# Substitutions in a nanobody against an HNH endonuclease

The target is an HNH endonuclease from Bacillales.

Target sequence: MSNLTKETFTKCINLLKQVAKQNELSELVISSKDVHKLVGGYPGKDHRMPVCCDAMYDAMSDKDEILEKPPKDKGASLKIKYYL

Starting nanobody, numbered sequentially like the target: DVQLVESGGGLVQPGGSLRLSCAASGDISIFDIMGWYRQAPGKQRELVATISIGGVTDYADSVKGRFTISRDNAKNTVYLQMNSLRPEDTAVYYCNAQVFLGVSGLLKYWGQGTLVTVSS

Structure prediction before any mutation:
């Protein structure tokens, strides 16, 4: 959990999907702010929000939906719905 | 997939001790709250103890003074030291972990459980 890498953010997203599935949810709605806070290092001047967003975009399948897109594509307001 | 894996259950005589462990299988932890619930046959699952990532603990009244919860954040592992065990502590003990997501709210994640039997 100490490294702010794309791999770490991806692992967080995958774990959240697993947790959501066990809670019998058909979809998971998460923001880049949520993901980065859970991984750590956010808020803070050394955050890696663009890397977090990249992991979130990469985790999408064709059916998933971007619910909110930040003004510069890779900000803290990115919100994606993942169908489970 | 990440799983919560309990261990340490078994058969023990009244007055005995057991130590339960629960480890998240994987190298990432997102859970602020981890803890233990238990369920005796025919009864509802009940809280036993929780511990936050910051070390703040909470205990059911029935186990205060006898059980101690602890956590190793580096290993993603939570422990329950159970002393002075009584027959009424007999139950399946479930590891529980909790994460709060804004829109989705509080999500709970459960292990498969480990049986503790306290009997002569």
């Amino acid at each position: 959990m100490s490294n702010l890498t794309k791999e770490t953010f991806t692992k967080c997203i995958n774990l959240l999907k697993q947790v959501a599935k066990q809670n019998e949810l058909s979809e998971l709605v998460i923001s880049s702010k949520d993901v980065h806070k859970l991984v750590g290092g956010y808020p803070g001047k050394d955050h890696r929000m663009p890397v977090c967003c990249d992991a979130m975009y990469d985790a999408m399948s064709d059916k998933d939906e971007i619910l909110e897109k930040p003004p510069k594509d890779k900000g803290a307001s990115l919100k994606i719905k993942y169908y489970l | 997939d990440v799983q919560l894996v309990e261990s340490g259950g078994g058969l023990v005589q009244p007055g005995g001790s057991l130590r339960l462990s629960c480890a998240a299988s994987g190298d990432i932890s997102i859970f602020d709250i981890m803890g233990w619930y238990r369920q005796a046959p025919g009864k509802q699952r009940e809280l036993v103890a929780t511990i936050s990532i910051g070390g703040v603990t909470d205990y059911a009244d029935s186990v205060k003074g006898r059980f101690t919860i602890s956590r190793d954040n580096a290993k993603n592992t939570v422990y329950l030291q159970m002393n002075s065990l009584r027959p009424e502590d007999t139950a399946v003990y479930y590891c529980n972990a909790q994460v709060f997501l804004g829109v989705s709210g509080l999500l709970k994640y459960w292990g498969q459980g480990t049986l503790v039997t306290v009997s002569s």

All structures and binding outcomes here are computed, and none has been measured.

## 1. I28V/I30E/V99L

In the binder's CDR1, I28 touches target T8, K11 and C12, and I30 touches C12, L15, L16 and L38. CDR3 residue V99 shares target L16 and L38. The variant's predicted binding is far weaker than that of the starting sequence, which remains the working design. No reliable pose emerges. Burying a glutamate among leucines is a plausible cause.

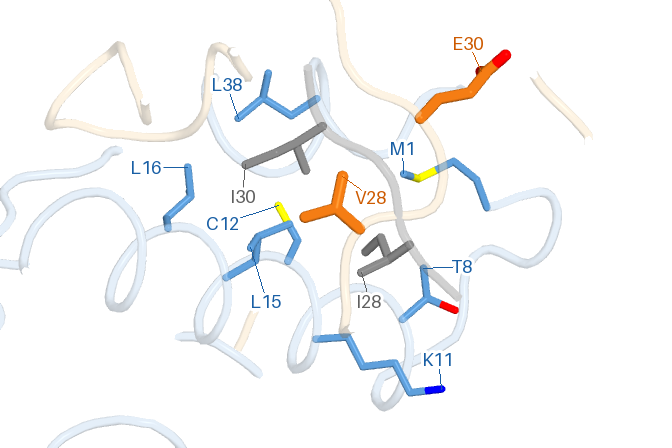
I30E and I28V overlaid on the earlier pose near target C12, L15 and L16, with old side chains gray, new ones orange and target residues blue. The close-ups each come from a single predicted structure, whose polar contacts are dashed; a bond that most other predictions lack is treated as absent in the text.

## 2. S29D/L107I

Binder S29 in CDR1 grazes target L38, while L107 in CDR3 rests against target V19 and N23. Predicted binding is greatly diminished, and the model cannot place the variant reliably. Either the added charge or the altered branching could be responsible.

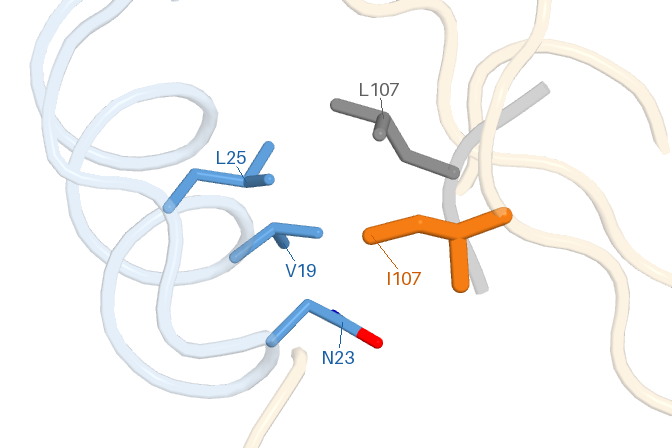
L107I beside target V19, N23 and L25.

## 3. I30L/L101Y/Y109W

Binder I30 lies among the target's helical leucines. In CDR3, L101 contacts target L16 and I30, and Y109 contacts V19 and Q22. This set is predicted to underperform the working design badly, with no dependable pose. All the replacements are hydrophobic, which suggests that shape also matters.

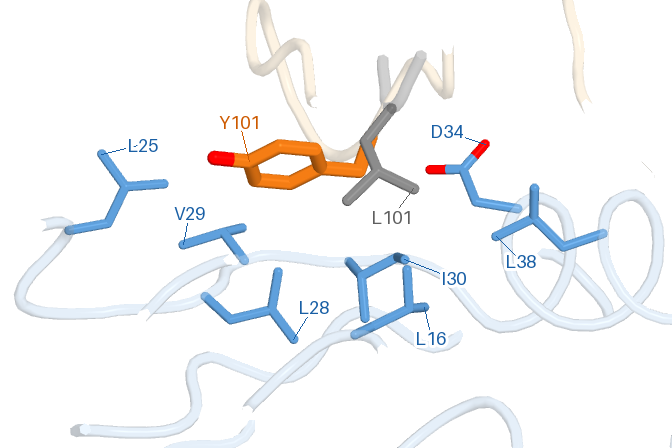
L101Y near target L16, L28 and I30.

## 4. L101E/S104Y/Y109S

Binder L101 and Y109 cover nonpolar target side chains, and S104 in CDR3 skims target L28 and V29. The substitutions are predicted to hurt binding severely, and the pose is uncertain. A carboxylate facing target L16 and the removal of an aromatic ring may both be costly.

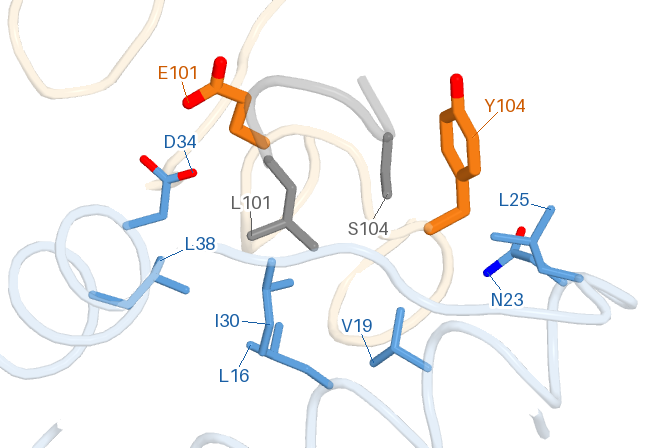
L101E and S104Y near target L16, L25 and I30.

## 5. G102Y/V103D/K108M

In CDR3, G102 only brushes target D34, and V103 target K79. The backbone of K108 hydrogen-bonds to target N23. Set against the working design, the variant is superior in predicted binding and replaces it.

Binder Y102 makes a backbone hydrogen bond to target D34, and M108 keeps the bond to N23. Binder D103 contacts target V29 and forms a salt bridge with K79, although it lies near the like-charged D34. Pairing with the lysine probably helps, but no substitution is tested alone.

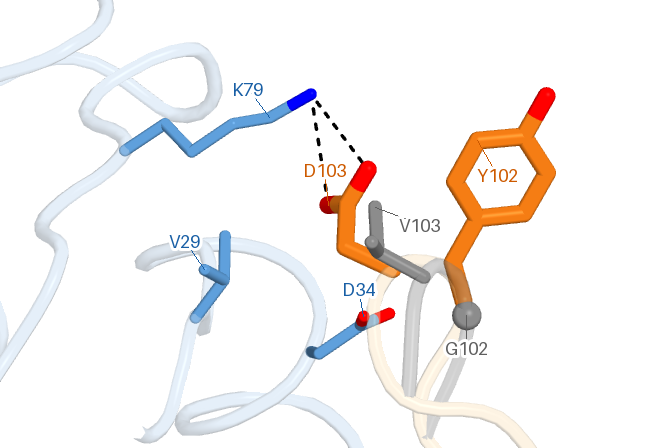
V103D and G102Y with target V29, D34 and K79.

## 6. F31V/S104I/M108Y

CDR1 residue F31 covers target L15 and V19. Binder S104 now hydrogen-bonds to the backbone of target V29, and M108 bonds to N23. With these substitutions in place, the binder is predicted to fall far below the working design.

Binder Y108 retains its bond, but V31 scarcely reaches target L15, I104 has no hydroxyl to offer, and binder I30 and V99 lose target L16. Thinner hydrophobic coverage is a likely contributor.

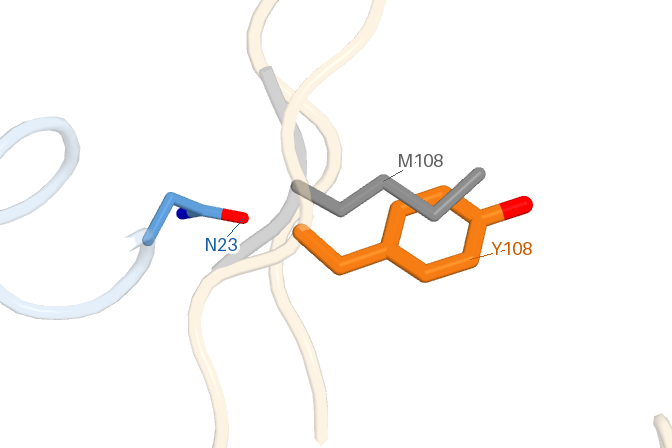
M108Y beside target N23.

## 7. I30W/L107N/Y109S

Binder I30 sits against target C12 and its neighboring leucines, while L107 and Y109 share target V19. The modelled interaction is much weaker than the working design's, with no trustworthy pose. Tryptophan may crowd its site, while the polar replacements would cover V19 poorly.

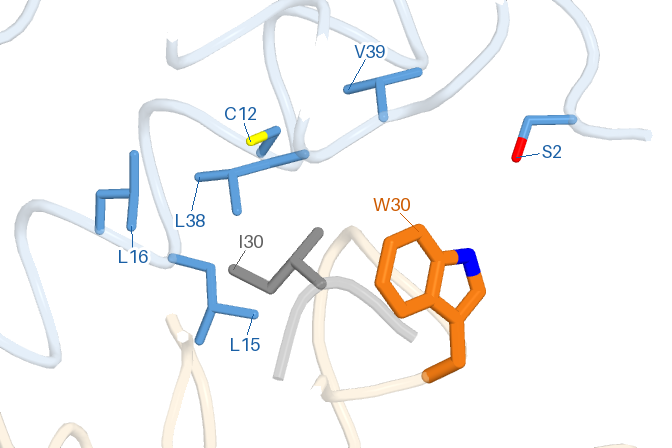
I30W overlaid on the earlier pose, near target C12, L15, L16 and L38.

## 8. Y102F/L107F

Binder Y102 bonds through its backbone to target D34, and L107 touches target V19 and N23. Predicted binding drops sharply.

Binder F102 only grazes target D34, and F107 trades V19 for L25. Framework residue V2 loses target L15 and Q18 while gaining a bond to Q22. The larger side chain at 107 may be nudging the binder out of place.

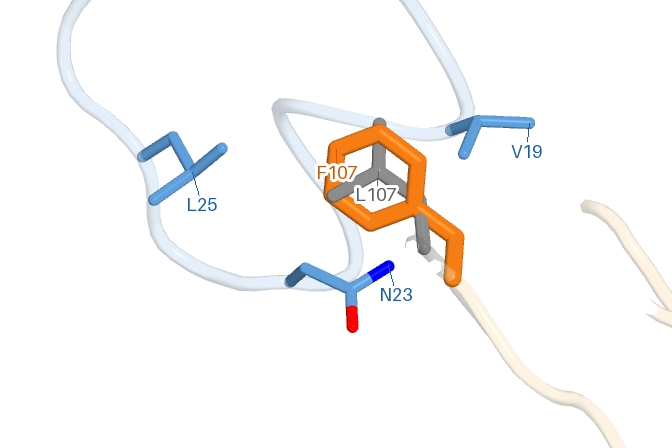
L107F with target V19, N23 and L25.

## 9. L101W/S104V

Binder L101 meets target L16 and I30, and S104 bonds to the target's V29 backbone. The pair ranks far below the working design in predicted binding and yields no convincing pose. Tryptophan may be too bulky here, and valine cannot supply serine's hydrogen bond.

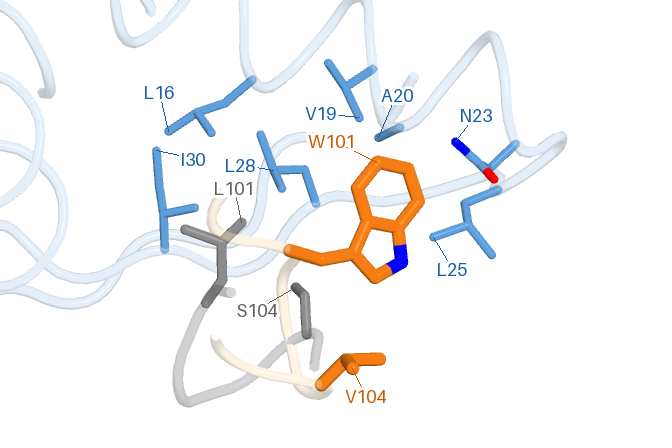
L101W and S104V near target L16, L28 and I30.

## 10. Y102G/M108N

Binder Y102 and M108 make backbone hydrogen bonds to target D34 and N23, respectively. These substitutions are predicted to hurt binding.

The pose shifts and both bonds disappear. Binder I53 and F100 gain contacts, but V2 and I30 lose some of theirs. Glycine may loosen the loop, although its effect cannot be separated from the asparagine's.

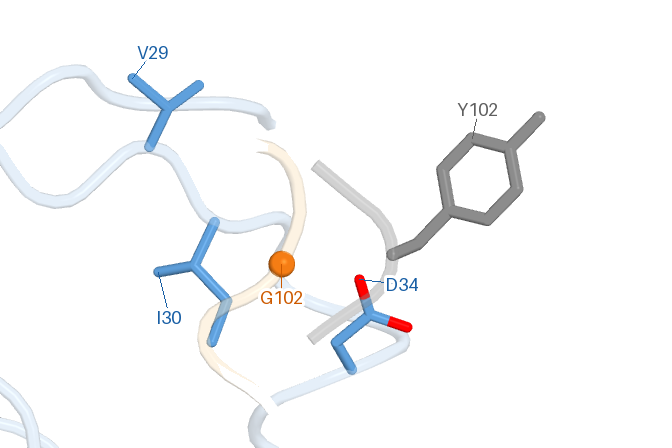
Y102G near target V29, I30 and D34.

## 11. S104Y/Y109D

Binder S104 bonds to the backbone of target V29, while Y109 lies across target V19 and Q22. Compared with the working design, the variant is far inferior in computed binding.

Binder Y104 keeps the bond and adds contact with target L25 and L28, but D109 loses Q22 and sets a charge against V19. Binder residues 101 to 103 also shed contacts, suggesting a disturbed loop.

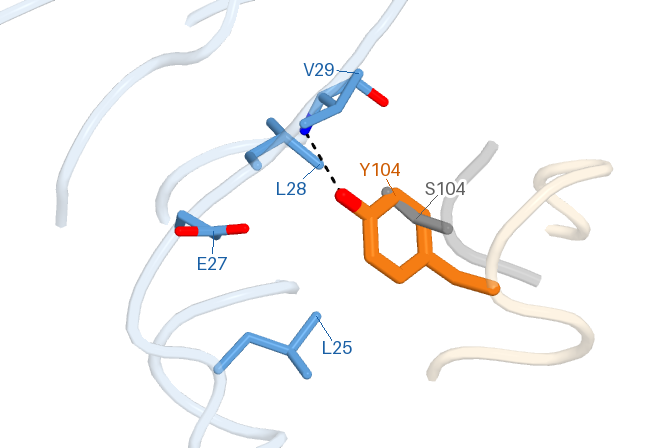
S104Y with target L25, L28 and V29.

## 12. V99L/M108N

Binder V99 touches target L16 and L38, and the M108 backbone bonds to target N23. Carrying this pair, the binder is predicted to underperform the working design.

Binder N108 preserves the bond, but L99 loses target L38. Binder I30 also loses target C12, and Y102 its bond to D34. Leucine may fit less neatly than valine, though M108N could contribute too.

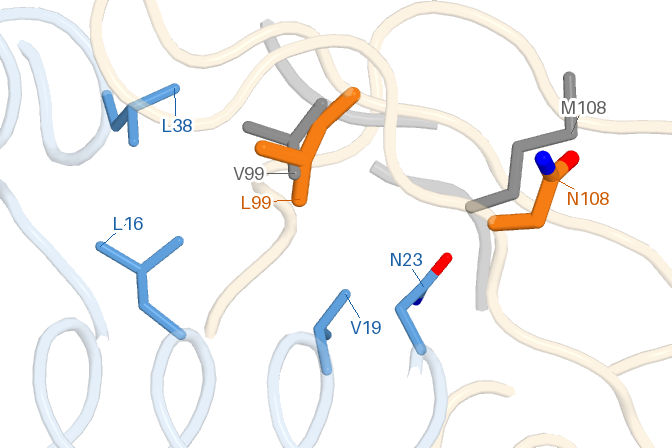
V99L and M108N with target L16, N23 and L38.

## 13. F31M/L101G/D103N

Binder F31 and L101 cover the target's hydrophobic patch around L15 and L16, and D103 pairs with target K79. The variant is expected to bind far more weakly than the working design, and its placement is unresolved. It gives up a ring, a nonpolar side chain and a charge, any of which could matter.

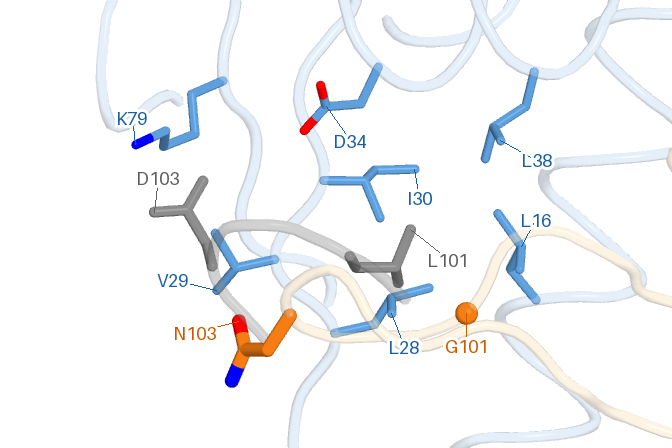
D103N and L101G near target L16, I30 and K79.

## 14. F100L/L101T/L107R

CDR3 residue F100 has no consistent target contact, whereas L101 touches target L16 and I30, and L107 touches V19 and N23. Predicted binding is diminished.

The binder adopts a different pose, with L100 against target V19 and A20, T101 just reaching L25, and R107 disengaged. Replacing the leucines with polar residues plausibly undermines the earlier arrangement.

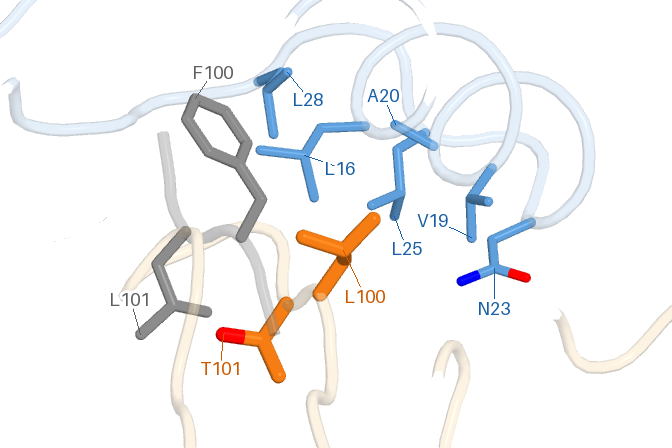
L101T and F100L near target L16, V19 and A20, with the old binder overlaid on the new pose.

## 15. S104V/L107P

Binder S104 bonds to the target's V29 backbone, and L107 rests on target V19 and N23. In predicted binding, this set trails the working design by a wide margin, and no pose is well supported. Valine removes a hydroxyl, and proline may distort CDR3.

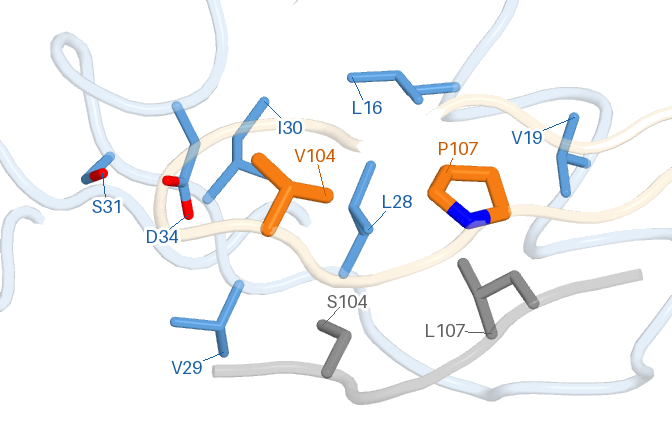
L107P and S104V overlaid on the earlier pose, near target V19, L28 and V29.

## 16. F31V/Y109F

Binder F31 contacts target L15 and V19, and Y109 contacts V19 and Q22. The substitutions are predicted to hurt binding greatly.

Binder F109 keeps its partners and adds target Q18, but V31 makes no lasting contact. Framework W110 also loses its backbone bond to target Q22. Both F31V variants leave L15 and V19 less covered, suggesting that valine is too short.

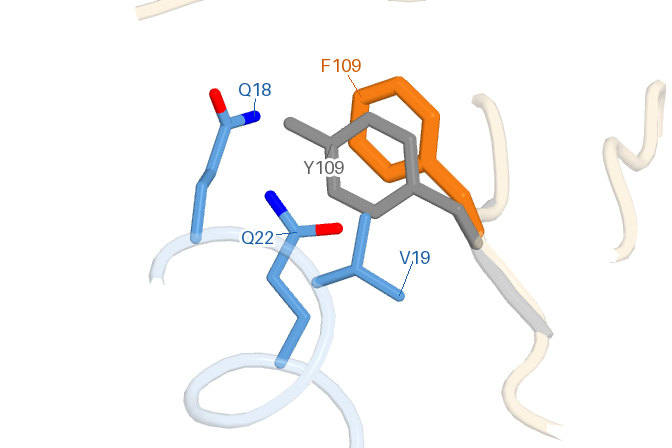
Y109F with target Q18, V19 and Q22.

## 17. L101I/D103E

Binder L101 touches target L16 and I30, while D103 contacts V29 and pairs with K79. Set against the working design, the variant is superior in predicted binding and is carried forward.

Binder I101 retains leucine's partners. The longer E103 keeps the salt bridge and also reaches target I30, though it remains near D34. Better packing may explain the gain, but the contacts are inconclusive, since binder Y102 and S104 lose their hydrogen bonds.

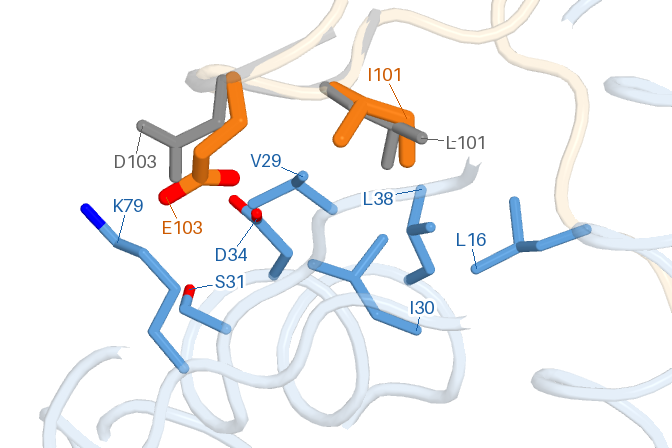
D103E and L101I with target L16, V29, I30 and K79.

## 18. I30S/E103D

Binder I30 contacts target C12, L15, L16 and L38, while E103 touches V29 and I30 and pairs with K79. With these changes, the binder is predicted to do far worse than the working design, and no credible pose is found. Aspartate was tolerated at 103 earlier, so the small, polar serine is the likelier cause.

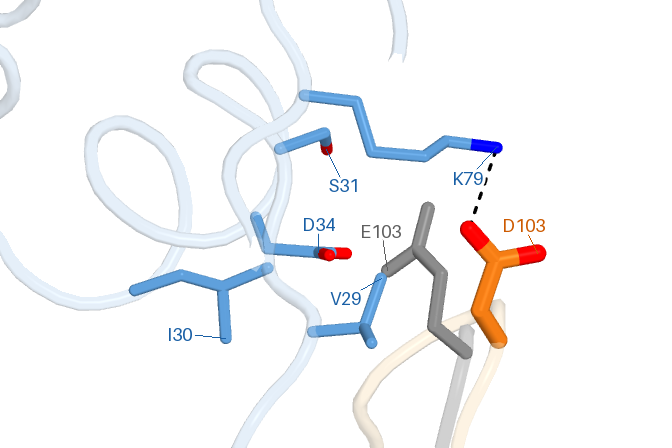
E103D near target V29, I30 and K79.

## What the predictions favor

The best design is variant 17, which carries L101I/G102Y/V103E/K108M relative to the start. Its predicted binding is far better than the starting nanobody's, and its modelled interface is moderately confident.

Final sequence: DVQLVESGGGLVQPGGSLRLSCAASGDISIFDIMGWYRQAPGKQRELVATISIGGVTDYADSVKGRFTISRDNAKNTVYLQMNSLRPEDTAVYYCNAQVFIYESGLLMYWGQGTLVTVSS

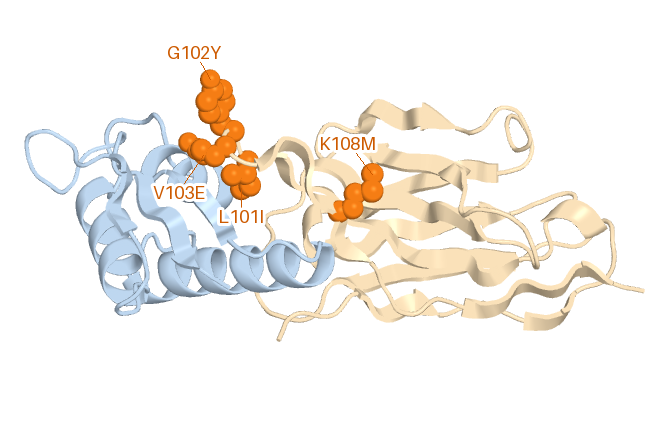
The final complex, with the target pale blue, the binder pale orange and side chains that differ from the start as orange spheres.

The predictions favor well-fitted nonpolar side chains over target C12, L15, L16, V19, I30 and L38. The binder supplies isoleucines at 28 and 30, phenylalanine at 31, valine at 99, isoleucine or leucine at 101, leucine at 107 and tyrosine at 109. Around the edge, binder D27 pairs with target K11, an acid at 103 pairs with K79, and the backbones of V2, M108 and W110 bond to Q18, N23 and Q22, respectively.

The changes to avoid are polar, charged or much larger side chains on the hydrophobic patch, a smaller residue at binder position 31, and replacement of binder S104. Even conservative swaps deserve caution. Because substitutions were always tested in groups, these preferences remain inferences.